A glutamate sits almost at the end of the target's chain, a lone charged side chain in a greasy tail of methionine, leucine and isoleucine. The target is a MIP18 family-like domain-containing protein from Alphaproteobacteria, and the binder is a nanobody.

Target sequence: MSVGDEEGAAPAELPEYVAYAGTELAKGAEKAKMYDIVEKIRTVSDPEIPLNVYDMGLIYKIDQSDNGDIYIEMTVTAPTCPIAGELPQQVANAVSEVAGTGKIEVKIVWEPAWTPERMTDEAKEMLELI

Starting nanobody: EVQLVESGGGLVQAGGSLRLSCAASGFTLGTGITGWYRQAPGKQRVVVASITGKGSTDYSNSVKGRFTISRDNAKNTVYLQMNSLKPEDTAVYYCAKHSLALIGGIFRLLAYWGQGTQVTVSS

Co-folded model of the target and the binder:
Amino acid sequence: MSVGDEEGAAPAELPEYVAYAGTELAKGAEKAKMYDIVEKIRTVSDPEIPLNVYDMGLIYKIDQSDNGDIYIEMTVTAPTCPIAGELPQQVANAVSEVAGTGKIEVKIVWEPAWTPERMTDEAKEMLELI
Amino acid sequence: EVQLVESGGGLVQAGGSLRLSCAASGFTLGTGITGWYRQAPGKQRVVVASITGKGSTDYSNSVKGRFTISRDNAKNTVYLQMNSLKPEDTAVYYCAKHSLALIGGIFRLLAYWGQGTQVTVSS
Repeated sequence: MSVGDEEGAAPAELPEYVAYAGTELAKGAEKAKMYDIVEKIRTVSDPEIPLNVYDMGLIYKIDQSDNGDIYIEMTVTAPTCPIAGELPQQVANAVSEVAGTGKIEVKIVWEPAWTPERMTDEAKEMLELI
Repeated sequence: EVQLVESGGGLVQAGGSLRLSCAASGFTLGTGITGWYRQAPGKQRVVVASITGKGSTDYSNSVKGRFTISRDNAKNTVYLQMNSLKPEDTAVYYCAKHSLALIGGIFRLLAYWGQGTQVTVSS
């Protein structure tokens, strides 16, 4: 087991976090634009990270269905983060505030592990990675 | 020995001002990113302002136009000037220096935290 950070159990014991928000979008209603969804996700931050979850590259996948439902896969920078179970709910709640969204599901995924290459160029510049 | 020490907190009336200081020893604040965070009772800690080694700054929407982050490299100190204070600004304010590390093949964003300084804004 690695030295220095939290000693975890075998990989199969990583917690599964899934969060839900929102309600079914009315038939025929105009679906939210991806830009608006992303901008709302940019309002969500991890309490130990100086940038929002989107610019940090923690959002791996955003799928919008024909009915307006939104599925998001995201991660955290460490599995021992004390708010790892709360962060997907914060993202789900934020996205549900965007007009034209249906039911929201946000899932923590542990693979692939986060790397700084996933950050936006602006975020990399703020951390002096470029 | 690496240390961050916050100071300058206190009790102030709404509409007033305070200046927080974050002094570093054992490492420089002139590189990487330094952030001011706050945590109100029963609430999650959140970033309010950040400054890079190049001097670029960022602010949360709740403090834009009222708070200013700055750095004095000669004193190895980062400041948070807080103006037009409101009761909702009441919190413990923390300074953190961030760095990136590769530990066991996994990238981690590390933070070195100060002990915090209390700011209380009365109505």

Every structure here is predicted, and every judgement of binding is computed from those structures rather than measured. Numbering runs sequentially along each chain, not by an antibody scheme. Each trial is compared with the reference, the best design so far.

Is His98Phe, in the binder's CDR3, an upgrade over the starting design? No, it's a predicted downgrade. A polar ring becomes a larger, hydrophobic one, but neither design docks reliably, so no contact explains the drop.

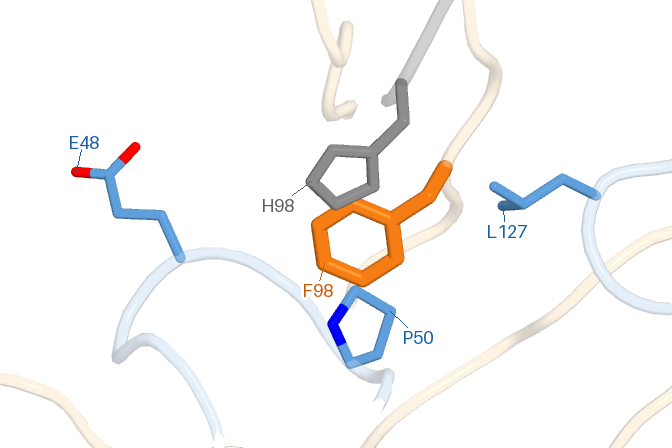
His98Phe near target Glu48, Pro50 and Leu127, with the old side chain gray, the new one orange and target residues blue. Here and below, any dashes link polar atoms that lie close in one sampled model; the text follows the consensus of the predictions, so the two can differ.

Will Gly32Asp, in CDR1, let the binder engage the target more strongly? No, about as strongly, the prediction says. Aspartate adds negative charge and restricts the backbone, yet the binder's placement stays uncertain.

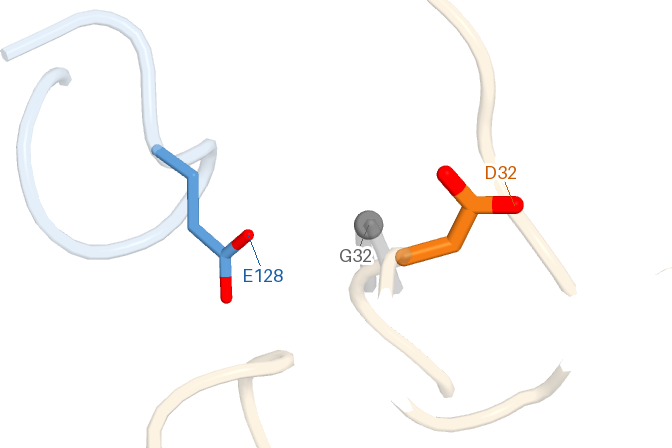
Gly32Asp with target Glu128.

Do Asp58Tyr in CDR2 and Leu109Tyr in CDR3 compromise binding? Yes, they are predicted to. Both introduce bulky rings, but without a dependable model of the complex, neither can be singled out.

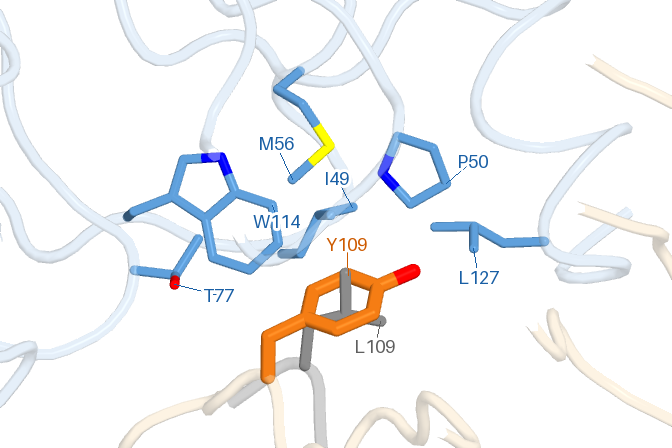
Leu109Tyr with target residues including Ile49, Trp114 and Leu127.

What's the verdict on Gly53Arg in CDR2 together with His98Val? Neutral, with predicted binding about unchanged. The binder still finds no clear position, and the edits could be harmless or could offset each other. The starting design remains the reference.

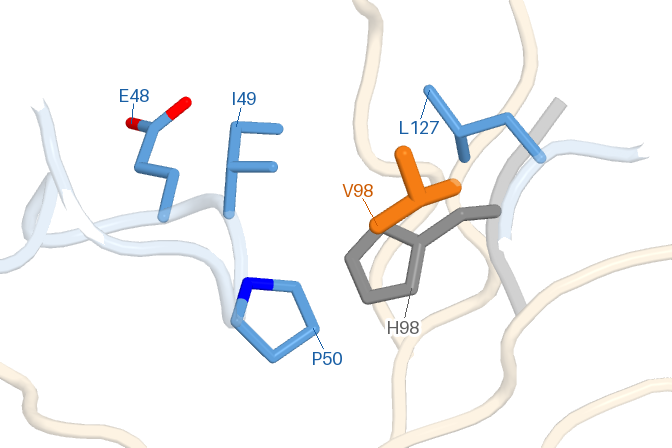
His98Val with target Glu48, Ile49, Pro50 and Leu127.

Would a variant with His98Leu and Phe107Tyr, both in CDR3, be a stronger or a weaker candidate? Stronger, by prediction. A credible complex now appears, with binder Leu98 against target Pro50 and Leu127, and binder Tyr107 along target Trp114, Thr115 and Pro116. Leucine plausibly suits its nonpolar neighbours better than histidine, although the credit cannot be divided. Both edits enter the reference.

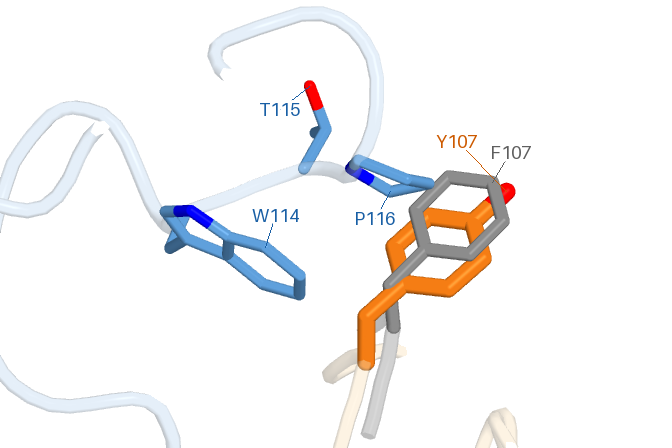
Phe107Tyr with target Trp114, Thr115 and Pro116.

What does Lys54Arg, in CDR2, do to affinity? Nothing meaningful; computed affinity holds steady. The lysine only grazes target Glu128, whereas the arginine forms a salt bridge with target Glu125. Pairing charges means stripping some water from both, which may cancel the gain. Lysine stays.

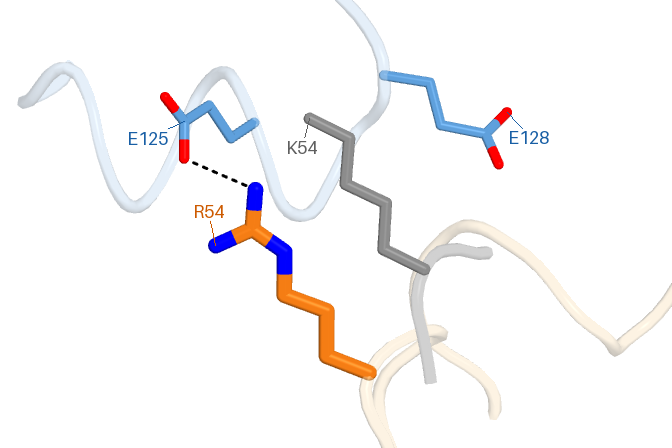
Lys54Arg with target Glu125 and Glu128.

Is Gly30Asn in CDR1, paired with Gly53Arg, an upgrade? No, it's a downgrade in predicted binding. In the reference, binder Gly30 brushes target Glu128, and the backbone of binder Gly53 hydrogen-bonds to that same glutamate. The variant no longer docks convincingly. Added side chains may crowd this spot, though either edit could be responsible.

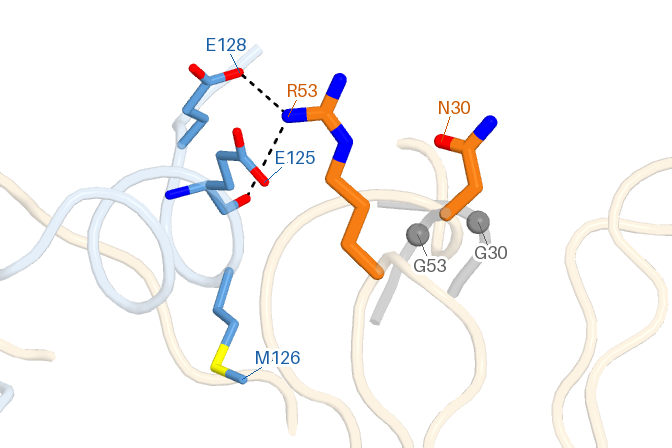
Gly53Arg and Gly30Asn with target Glu125, Met126 and Glu128.

Will Tyr107Leu let the binder engage the target more strongly? Yes, far more strongly in the prediction. Where tyrosine lay along target Trp114, Thr115 and Pro116, leucine rests on the helical Pro116 and Glu117, and the binder shifts. Binder Leu100 leaves target Trp114 and Pro116 for Lys124 and Leu127, and binder Ser99 reaches target Ile130, while binder Arg45 loses its salt bridge to target Glu48. The smaller side chain seems to let CDR3 settle against the target's tail. This variant becomes the reference.

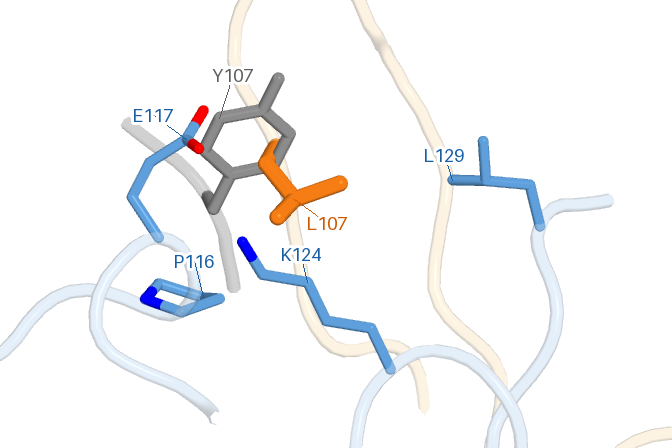
Tyr107Leu with target Pro116, Glu117, Lys124 and Leu129, the old binder laid onto the new pose.

Do Leu100Val and Ala101Ile, in CDR3, compromise binding? Yes, severely, according to the model. Binder Leu100 nestles among target Lys124, Leu127 and Leu129, and its backbone hydrogen-bonds to the backbone of target Glu128 and Ile130. Binder Ala101 also leans on that isoleucine. After the edits, no reliable arrangement remains. Valine may reach too short a distance, or two adjacent beta-branched residues may disturb the backbone pairing.

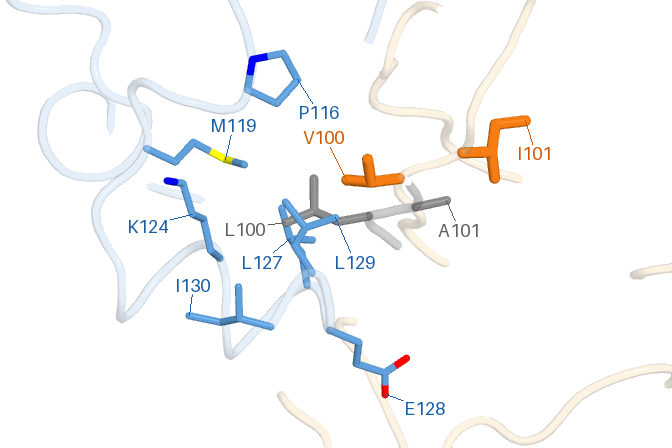
Leu100Val and Ala101Ile with target residues including Lys124 and Leu127 through Ile130.

What's the verdict on Leu107Arg with Ala111Ser, also in CDR3? Unfavourable, with weaker predicted binding. Arginine keeps leucine's contacts with target Pro116 and Glu117 and adds a salt bridge to the latter, but brings its positive charge near target Lys124. Binder Arg45 regains its salt bridge, while binder Ser99 and Leu100 lose their packing and backbone bond, respectively, with target Ile130. Binder position 111 has no lasting contact in either form. A looser hold on the tail may explain the loss, but neither edit is isolated here.

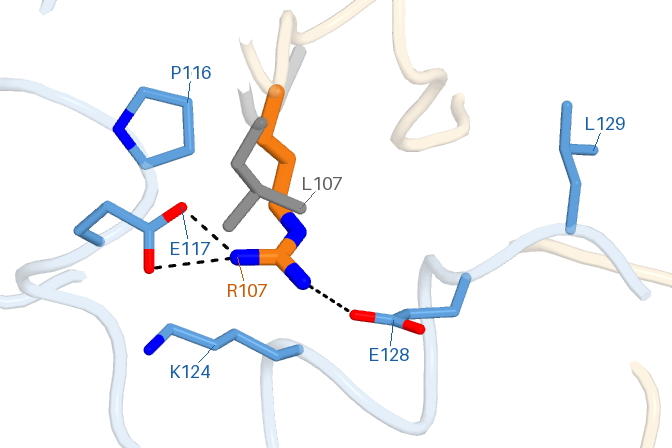
Leu107Arg with target residues including Pro116, Glu117 and Lys124.

Would the CDR3 variant with Leu102Trp and Leu107Val be a stronger or a weaker candidate? Far weaker, as modelled. Binder Leu102 only skims target Leu129, while binder Leu107 sits on target Pro116 and Glu117. The variant cannot be placed with confidence. Tryptophan might be too bulky, or valine too short to reach the helix.

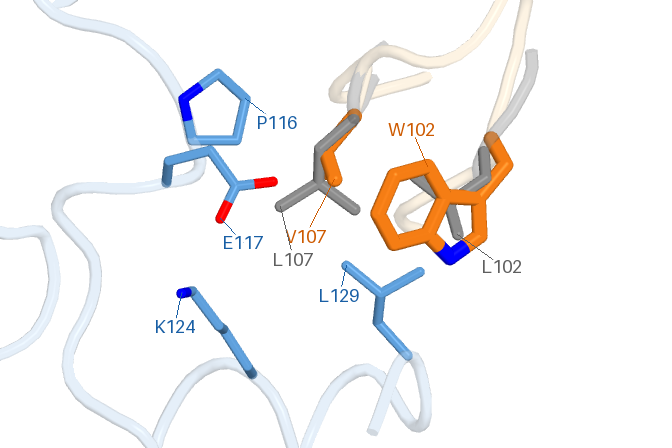
Leu107Val and Leu102Trp with target Pro116, Glu117, Lys124 and Leu129.

What does Ala111Ser alone do to affinity? It lowers predicted affinity sharply, and the docking becomes uncertain. The alanine has no steady partner on the target, so contacts don't explain this; an effect on CDR3's shape is one possibility. The result also cautions against blaming arginine for the earlier loss with Leu107Arg and Ala111Ser.

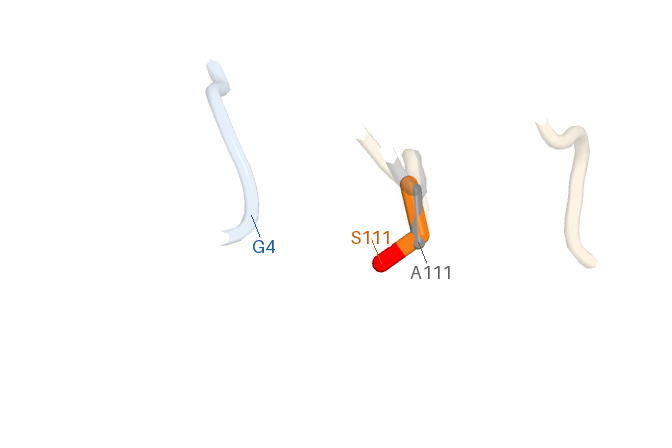
Ala111Ser with target Gly4, the variant laid onto the reference's pose.

Is Gly32Leu with Leu100Tyr an upgrade? No, it's a large predicted downgrade. Binder Gly32 lies just within reach of target Met126, Leu127 and Glu128, and binder Leu100 holds the same tail through side chain and backbone. Enlarging both leaves no trustworthy complex, perhaps because one or both lack room.

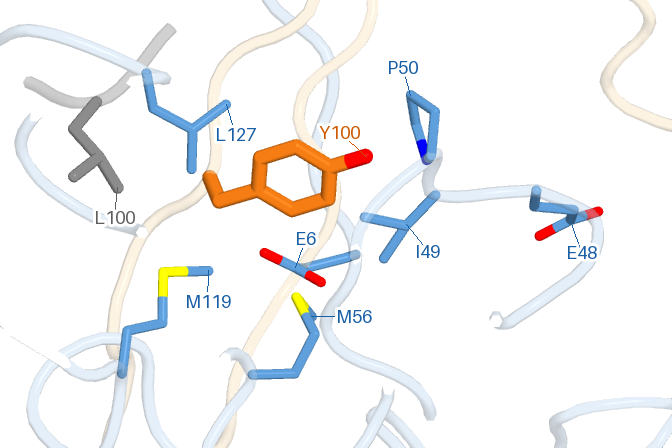
Leu100Tyr with target residues including Met119 and Leu127, the variant laid onto the reference's pose.

Will Leu98Met and Leu109Lys let the binder engage the target more strongly? No, it is expected to engage far less strongly. In the reference, binder Leu98 touches target Ile49 and binder Leu109 touches target Leu127; the variant has no settled placement. Burying lysine's charge against leucine would probably be costly, though the more flexible methionine may contribute.

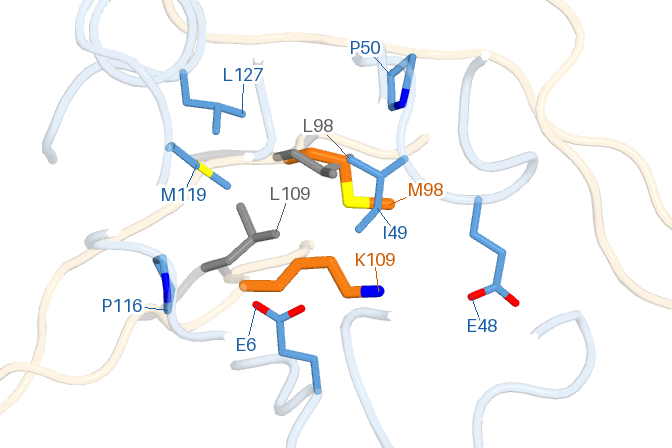
Leu109Lys and Leu98Met with target residues including Ile49, Pro50 and Leu127, the variant laid onto the reference's pose.

Do Ser99Tyr and Leu102Arg, in CDR3, compromise binding? No, they are a predicted improvement. Tyrosine keeps serine's contact with target Ile130 and offers a broader surface. Arginine trades a glancing touch on target Leu129 for a salt bridge with target Glu117. Elsewhere, target Glu128 gains a salt bridge from binder Lys97 and a hydrogen bond from binder Thr31, which previously just rested against it. Binder Lys54 loses a salt bridge to target Glu125, and binder Ala101 leaves target Ile130. Better charge pairing may underlie the gain, but the edits share the credit, and both are kept.

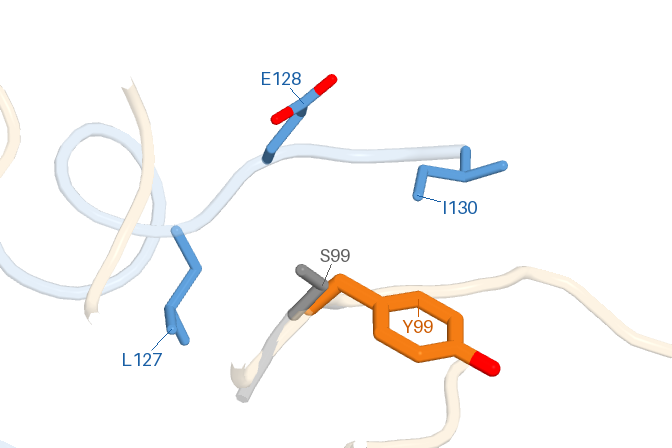
Ser99Tyr with target Leu127, Glu128 and Ile130.

This variant is the best overall, differing from the start by His98Leu, Ser99Tyr, Leu102Arg and Phe107Leu. Its predicted binding is far better than the start's, though the modelled interface is only moderately certain.

Final nanobody: EVQLVESGGGLVQAGGSLRLSCAASGFTLGTGITGWYRQAPGKQRVVVASITGKGSTDYSNSVKGRFTISRDNAKNTVYLQMNSLKPEDTAVYYCAKLYLARIGGILRLLAYWGQGTQVTVSS

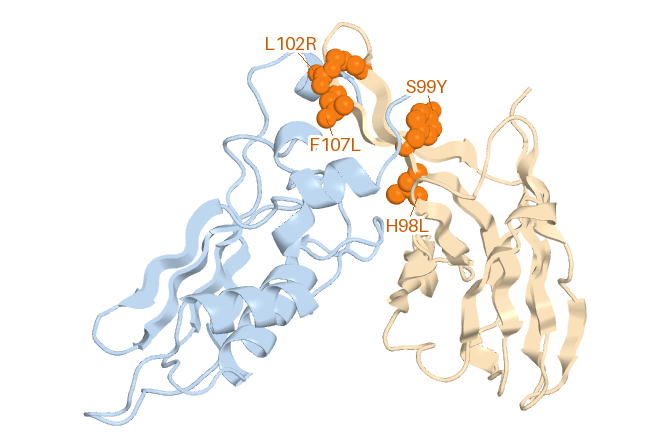
The whole final complex, with the target pale blue, the binder pale orange and the side chains that differ from the start as orange spheres.

Against this target, the predictions favour a largely hydrophobic CDR3 that grips the C-terminal tail. Binder Leu100 is central, touching target Met119, Lys124, Leu127 and Leu129 while pairing its backbone with target Glu128 and Ile130. Leucine also suits binder position 98 against target Pro50, position 107 against target Pro116 and Glu117, and position 109 against target Ile49 and Leu127. Binder Tyr99 covers the target's last isoleucine.

Around this core, the models favour polar partners for the target's glutamates: binder Arg102 for Glu117, and binder Lys97 and Thr31 for Glu128. The binder's framework helps too, with Tyr37 and Val47 hydrogen-bonding to the target backbone at Glu48 and Pro47, respectively.

The clearest preferences, each from a single edit, are leucine over tyrosine at binder position 107 and alanine over serine at 111. Paired edits argue more tentatively against resizing binder Leu100, putting a charge at 109, or enlarging the binder's glycines near the tail. An extra salt bridge does not by itself promise better predicted binding.